The target is DNA-binding protein HU-beta from Bacteroidales.

Target sequence: MTITTCLVKFQIHSKMNNKELITELARSLDLPKEKISALLDATAKAMAEELSKGNSVNMQGFGVFESRRKDERVSVNPRTKIRTLIPPKQVVVFKPSNSLKDKVKQSNLHE

Starting binder sequence: PSGMEEVMELLKQMSPEEQMRGMIAIAVYARRFAKRQGSSEEDLESIKEAFRNGIIEVARKNGKEDILEELLELFEELFNN

The two are predicted to dock like this:
């Protein structure tokens, strides 16, 4: 098995654009592309909104997406203006949901 | 309305089975986003566990345990690949 073949497989998954991803998910999950696309667009919006503010993203029933600083401590030389482009990493961390769902708000129509 | 409110509103309009399948799609996207942001394998595993537990909860609350094992296998396949 060649190294090139392994690399191509990994890069295909990481290089798939959103339209290709939506198509793959719609086929694999047997959901209409429109529903997949709407879910992913809203998810992207939610994550971008909260991460840009440094807040957590709460997905009711799933948990919370949180922007967290991973402590790769990188200093910026304030005098020379040489910036290390490795700021502390802003990574997405998902915290499991609490069981607060049952108490926060219920909808007996469509759960 | 925030993006999170839109996600929840979309999920509410789906049947319980569609919600579970939609959650898998969201999880796969979240993994890709987190990986591009530099999340470690430990962080990606945490995302996987959270969505897995959420899918199980939806199934149990809606009496969809009969399809749960099938969907969890699909989740594992799509999330890891």
């Amino acid at each position: 098995m060649t190294i090139t073949t392994c690399l191509v497989k990994f890069q295909i998954h990481s290089k798939m654009n959103n339209k290709e991803l939506i198509t793959e998910l719609a086929r694999s999950l047997d959901l209409p592309k429109e529903k997949i696309s709407a879910l992913l667009d809203a998810t992207a919006k939610a994550m971008a909104e909260e991460l840009s503010k440094g807040n957590s993203v709460n997905m009711q029933g799933f948990g919370v997406f949180e922007s967290r600083r991973k402590d790769e401590r990188v200093s910026v030389n304030p005098r020379t203006k040489i910036r290390t482009l490795i700021p502390p990493k802003q990574v997405v961390v998902f915290k499991p949901s609490n069981s607060l769902k049952d108490k926060v708000k219920q909808s007996n129509l469509h759960e | 309305p925030s993006g999170m409110e839109e996600v929840m509103e979309l999920l509410k309009q789906m049947s319980p089975e569609e919600q579970m399948r939609g959650m898998i799609a969201i999880a796969v996207y979240a993994r890709r986003f987190a990986k591009r942001q530099g999340s470690s394998e430990e962080d990606l595993e945490s995302i996987k566990e959270a969505f897995r537990n959420g899918i199980i909860e939806v199934a149990r609350k809606n009496g969809k345990e009969d399809i749960l094992e099938e969907l969890l296998e699909l989740f594992e396949e799509l999330f890891n690949n």

All structures and binding effects described here are computed predictions, not measurements.

Q: The starting binder is our reference. What happens with G22M in its second helix and N53F in its third?

A: The pair is predicted to impair binding. Binder G22 only grazes target L31 and L39, and N53 has no stable contact. In the variant, M22 rests against target L25 and F53 against target F94 and P96, but the binder docks differently. The new contacts may come at the expense of the original fit.

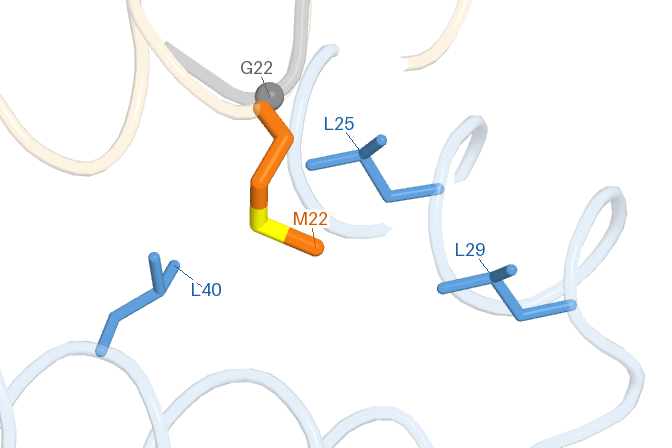
G22M near target L25, L29 and L40, with the old binder overlaid on the new pose; in the close-ups, old side chains are gray, new ones orange and target residues blue. Each close-up shows one of several predicted models, with close polar atoms joined by dashes; the text follows the consensus of the predictions, so the two can differ.

Q: How does the binder respond to E18F and M23R, both in helix 2?

A: Predicted affinity decreases sharply. In the reference, E18 lies against target L31 and forms a salt bridge with target K35, while M23 has no steady partner. Phenylalanine cannot make that bridge, which may matter, but the variant has no reliable docked position from which to read the cause.

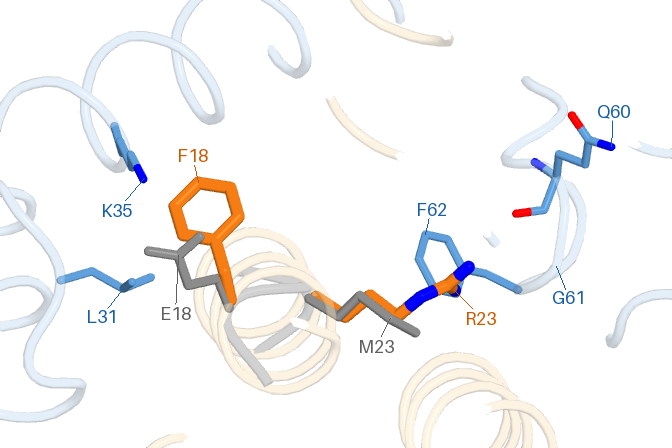
E18F and M23R overlaid on the reference pose, with target L31, K35, Q60, G61 and F62.

Q: What about L10I in helix 1, together with N81R at the binder's C-terminus?

A: Predicted affinity is essentially unchanged, so the reference stays. Isoleucine, an isomer of leucine, covers the same target residues, A38 and L39, and position 81 has no lasting contact before or after. Binder M14 picks up target L31 and binder F33 picks up target V57, to no evident benefit.

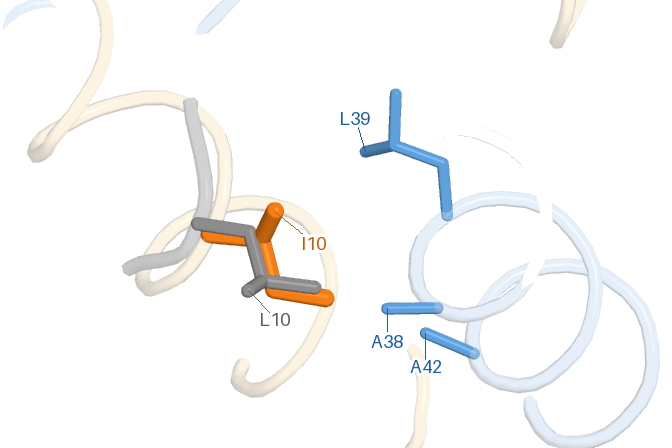
L10I beside target A38, L39 and A42, with the old binder overlaid on the new pose.

Q: What do G3P, near the start of helix 1, and A30L, in helix 2, do together?

A: They are predicted to improve binding, and this variant becomes the reference. Binder P3 exchanges glycine's backbone hydrogen bond to target E49 for packing against target A46 and E50. Where A30 had no steady contact, L30 reaches target T43, M47, M59 and F65, a largely nonpolar patch that plausibly rewards a longer hydrocarbon side chain.

The pose also shifts. Binder Q37 gains a backbone-to-backbone hydrogen bond with target V92, and binder D43 meets target V93, while binder E6 loses its salt bridge to target K45 and binder F51 leaves target F65. This trial cannot divide the credit between the two changes.

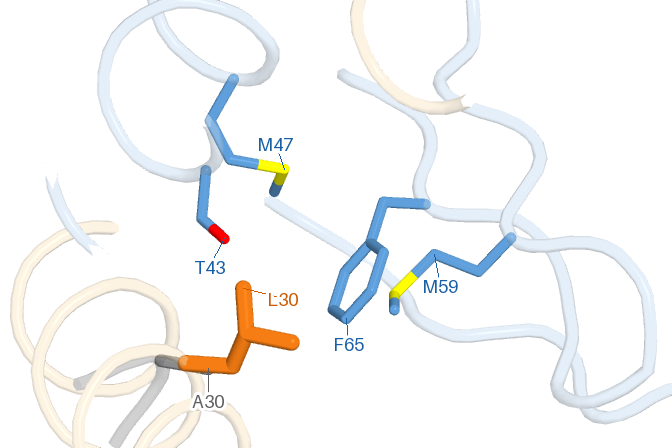
A30L with target T43, M47, M59 and F65.

Q: With P3 and L30 in place, what is the effect of L11R in helix 1 and R21Y in helix 2?

A: The variant ranks far lower, and no dependable pose emerges. In the reference, L11 sits against target L39, and R21 hydrogen-bonds to the backbone of target L29. Placing a charge beside a leucine could be costly, as could losing arginine's long, flexible hydrogen-bond donor.

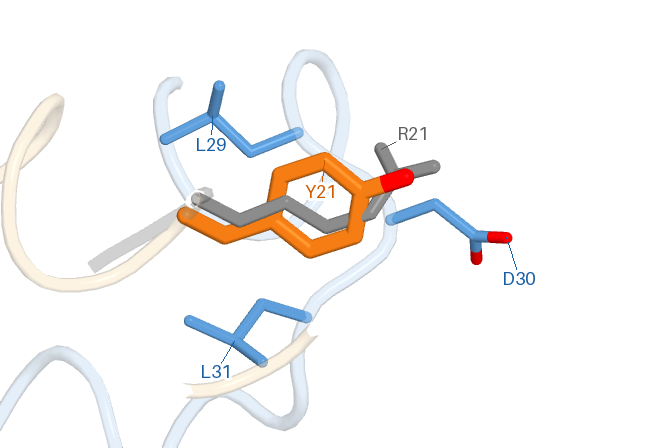
R21Y overlaid on the reference pose, near target L29, D30 and L31.

Q: How do M4L in helix 1 and I24V in helix 2 fare?

A: Predicted affinity is lower. Binder L4 keeps methionine's contact with target M59 and adds target N58, while V24 touches target L29 just as isoleucine did. Both swaps preserve nonpolar character, and the contacts offer no clear explanation for the decline.

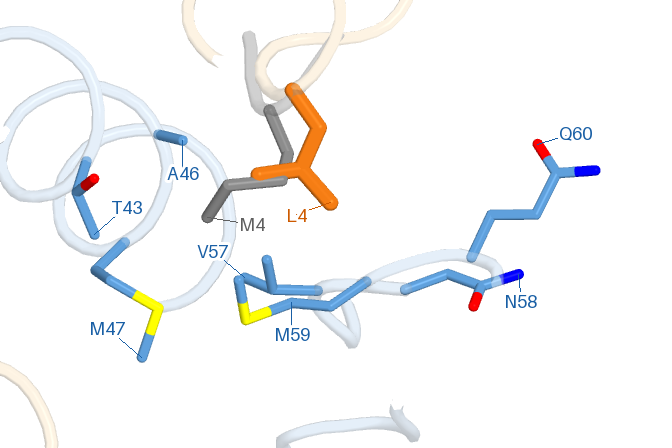
M4L among target T43, A46, M47 and V57 to Q60.

Q: Suppose we combine R21D in helix 2 with F51H in helix 3?

A: This is predicted to diminish binding greatly. Binder D21 lies against target L29 and L31 but lacks arginine's hydrogen bond, since a charged aspartate cannot donate to a backbone carbonyl. Binder F51 packed against target M59 and F62, whereas the smaller, more polar histidine only brushes M59. The backbone bond from binder Q37 to target V92 also disappears. Any of these losses could contribute.

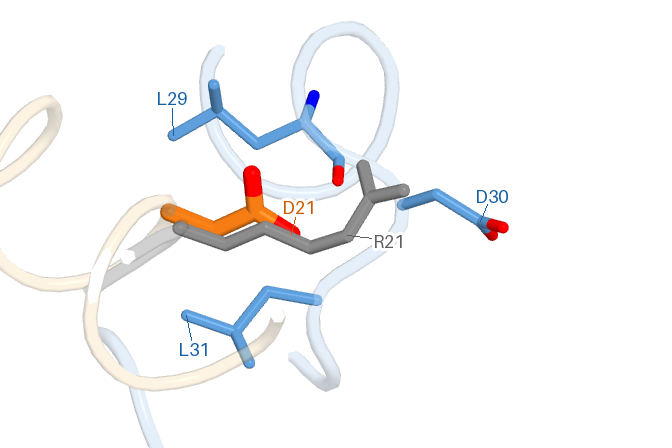
R21D beside target L29, D30 and L31.

Q: What follows from L10P in helix 1 and I47R in helix 3?

A: Predicted affinity falls steeply. Binder P10 keeps target L39 but loses A38, and proline within a helix tends to distort it. Binder I47 lay against target F65 and F94; arginine gives up F65, touching V93 and F94 and hydrogen-bonding to the F94 backbone.

The pose shifts, separating binder V7 from target A42 and binder F33 from target M47 and L51, and bringing binder E6 near the like-charged target E49. New hydrogen bonds apparently do not make up for this disruption.

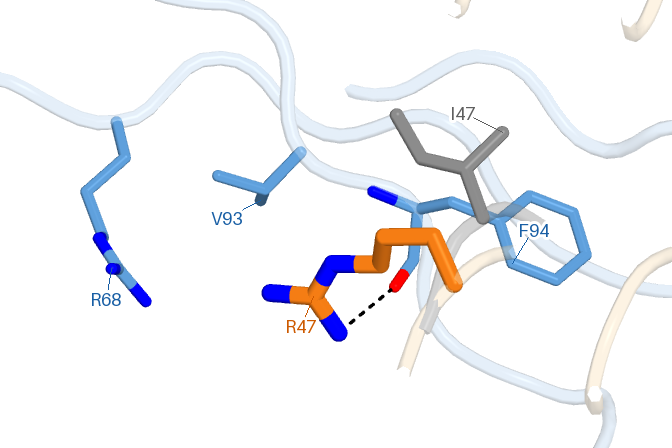
I47R with target R68, V93 and F94, with the old binder overlaid on the new pose.

Q: And R21A in helix 2, paired with N53Q in helix 3?

A: The pair ranks much lower, with no trustworthy docking. Binder N53 scarcely reaches target K103, and glutamine is a mild substitution, so suspicion falls on the loss of R21's bond to the target L29 backbone. Tyrosine, aspartate and alanine at position 21 all accompany large predicted losses. That suggests arginine matters, though each comes with a second change.

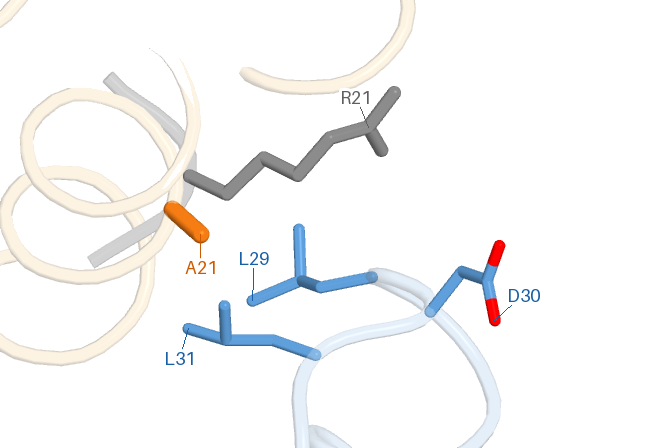
R21A overlaid on the reference pose, near target L29, D30 and L31.

Q: Where do A25V in helix 2 and D43N in helix 3 leave us?

A: The variant ranks about level with the reference and is not adopted. Binder V25 turns alanine's glancing contacts into packing against target L25, I36, L39 and L40. Binder N43 keeps target V93 and adds F94, including a hydrogen bond to its backbone. Meanwhile binder V28 loses target L25 and binder L78 gains it. More contacts need not mean higher predicted affinity.

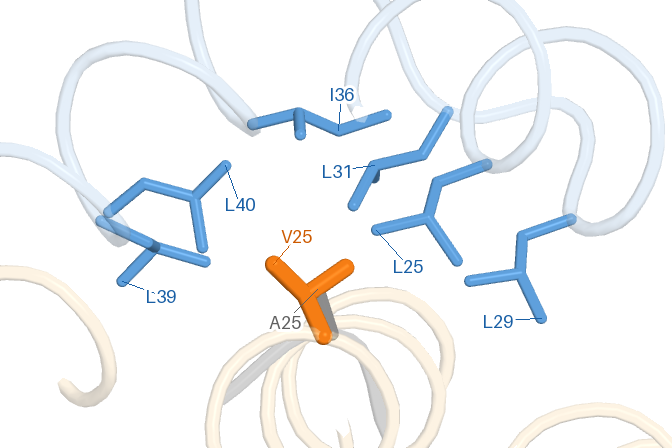
A25V among target L25, L29, L31, I36, L39 and L40.

Q: What if P3G restores the original glycine while L74E alters helix 4?

A: Together they are predicted to impair binding. Binder G3 loses proline's packing against target A46 and E50, and E74 only skims target L29, which leucine covered. A carboxylate is probably a poor partner for that nonpolar side chain. The bond from binder Q37 to target V92 and the contact from binder S46 to target F94 go too. With two changes, proline's own contribution remains uncertain.

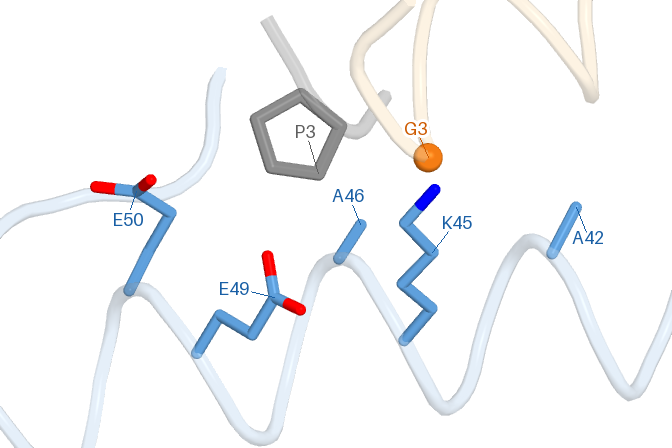
P3G with target A42, K45, A46, E49 and E50.

Q: What comes of A50P and G54S, both in helix 3?

A: Predicted affinity decreases. Binder P50 retains alanine's contacts with target F62 and F94, and S54 meets F62 more fully than glycine did. However, binder Q37, D43 and S46 lose their respective links to target V92, V93 and F94. Proline lacks the backbone NH that a helix relies on, so it may disturb the segment facing this target strand.

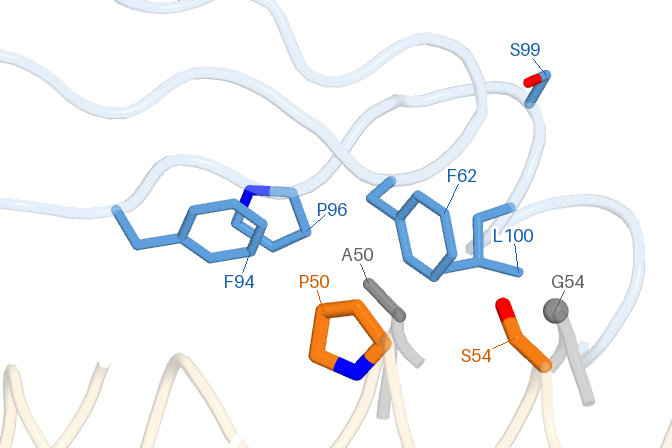
A50P and G54S with target F62, F94, P96, S99 and L100.

Q: How does the design take V28I in helix 2 and F51Y in helix 3?

A: It ranks lower. Binder I28 touches target L25 as valine did, but Y51 leaves target M59 and F62 for G63 and V64. The pose shifts, and the same links to target V92, V93 and F94 are lost. Both histidine and tyrosine add polarity at position 51 and lose the F62 contact, suggesting that this site prefers a wholly nonpolar ring.

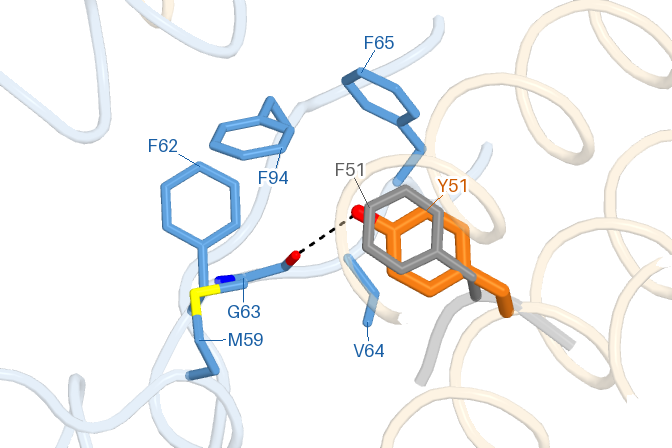
F51Y with target M59, F62, G63, V64, F65 and F94.

Q: What is the result of L10M in helix 1 with N81Q at the C-terminus?

A: The pair is predicted to boost binding and becomes the new reference. Binder M10 contacts target A38 and L39, just as leucine did. Binder N81 faintly touched target K9 to I12, Q81 has no steady contact, and binder V7 loses target T43. These contacts do not explain the gain. Flexible methionine may fit better than branched leucine or isoleucine, but no trial isolates it.

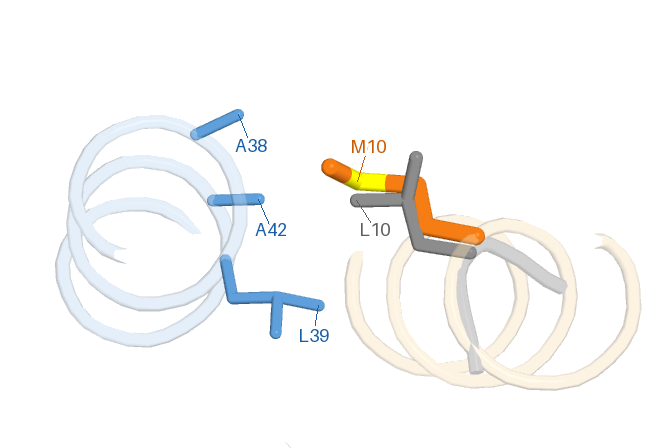
L10M beside target A38, L39 and A42.

Q: With M10 and Q81 carried forward, what do Q37M at the end of helix 2 and S39A in the following loop do?

A: Predicted affinity stays about the same, and the reference stands. Binder M37 adds target F10 and keeps the hydrogen bond to target V92, which uses only backbone atoms. Binder A39, lacking serine's hydroxyl, loses its own bond to the V92 backbone. Elsewhere, binder R36 gains target F10 and binder D43 bonds to the target F94 backbone, so gains and losses may cancel.

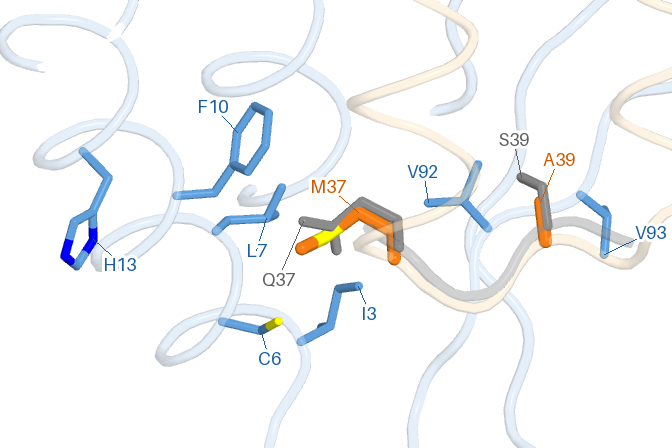
Q37M and S39A with target I3, C6, L7, F10, H13, V92 and V93.

Q: What happens with P3E in helix 1 and L30N in helix 2?

A: Predicted affinity is lower. Binder E3 still touches target A46 but puts a negative charge near target E49. Polar N30 keeps only target F65, giving up leucine's contacts with T43, M47 and M59. Charge repulsion and poorer coverage of the nonpolar patch are both plausible causes.

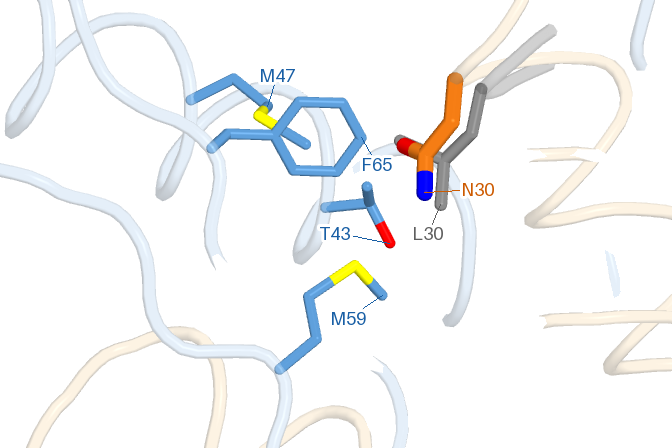
L30N with target T43, M47, M59 and F65.

Q: How does G22M in helix 2 behave alongside S46W in helix 3?

A: The ranking hardly moves, and the reference is retained. Binder M22 now packs against target L31, K35, I36 and L39, far more than glycine reached. Binder W46 keeps serine's partners, target F94 and P96, and extends to L100, K101 and V104. Yet binder M14 loses target K35 and L39, and binder M8 loses target F62. The added bulk seems partly to displace existing contacts.

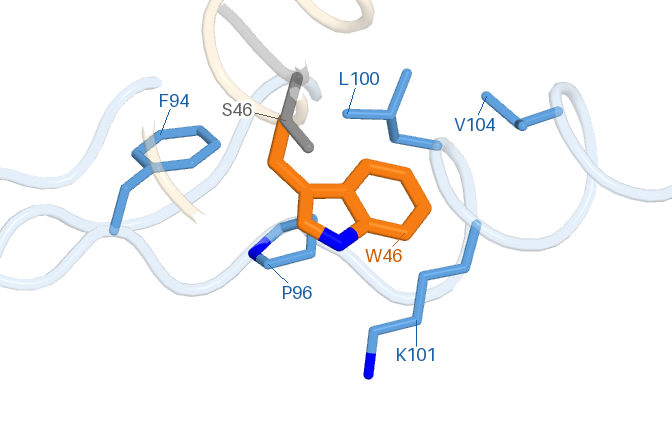
S46W with target F94, P96, L100, K101 and V104.

The best design overall carries G3P, L10M, A30L and N81Q. It ranks far higher than the starting binder, and its interface is predicted with confidence.

Final binder sequence: PSPMEEVMEMLKQMSPEEQMRGMIAIAVYLRRFAKRQGSSEEDLESIKEAFRNGIIEVARKNGKEDILEELLELFEELFNQ

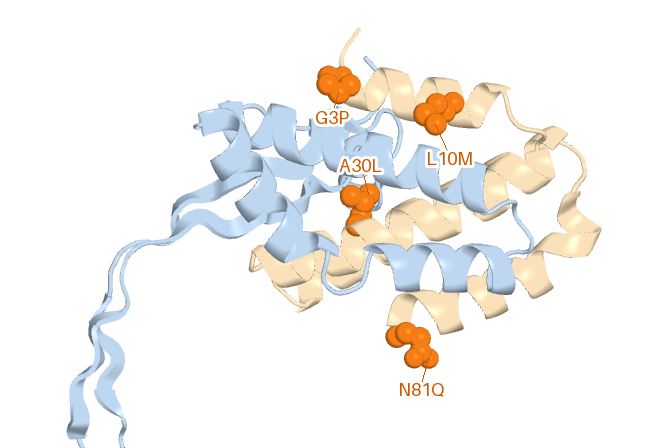
The whole final complex, with the target pale blue, the binder pale orange and side chains that differ from the start as orange spheres.

What does this target want from a binder? The predictions favor broad nonpolar coverage. On the target's helices, binder P3 meets A46, binder M10, L11, M14 and I26 surround L39, and binder I24, L74 and L78 cover L29. Binder Y29 and F33 lay aromatic rings along the target stretch from L40 to L51. Leucine at binder position 30 bridges target T43, M47, M59 and F65, while binder I47, A50 and F51 supply nonpolar surfaces for target F62, F65 and F94.

The favored designs also keep a few polar links: binder R21 to the target L29 backbone, binder E18 to target K35, and the backbone of binder residue 37 to target V92.

Although every change comes paired with another, the predictions argue against replacing binder R21 or E18, adding polarity or charge at binder positions 11, 30, 47, 51 and 74, placing an acid near target E49, and putting proline inside a helix at 10 or 50. Extra bulk at binder positions 22, 25 and 46 adds contacts but brings no predicted gain in the combinations tried.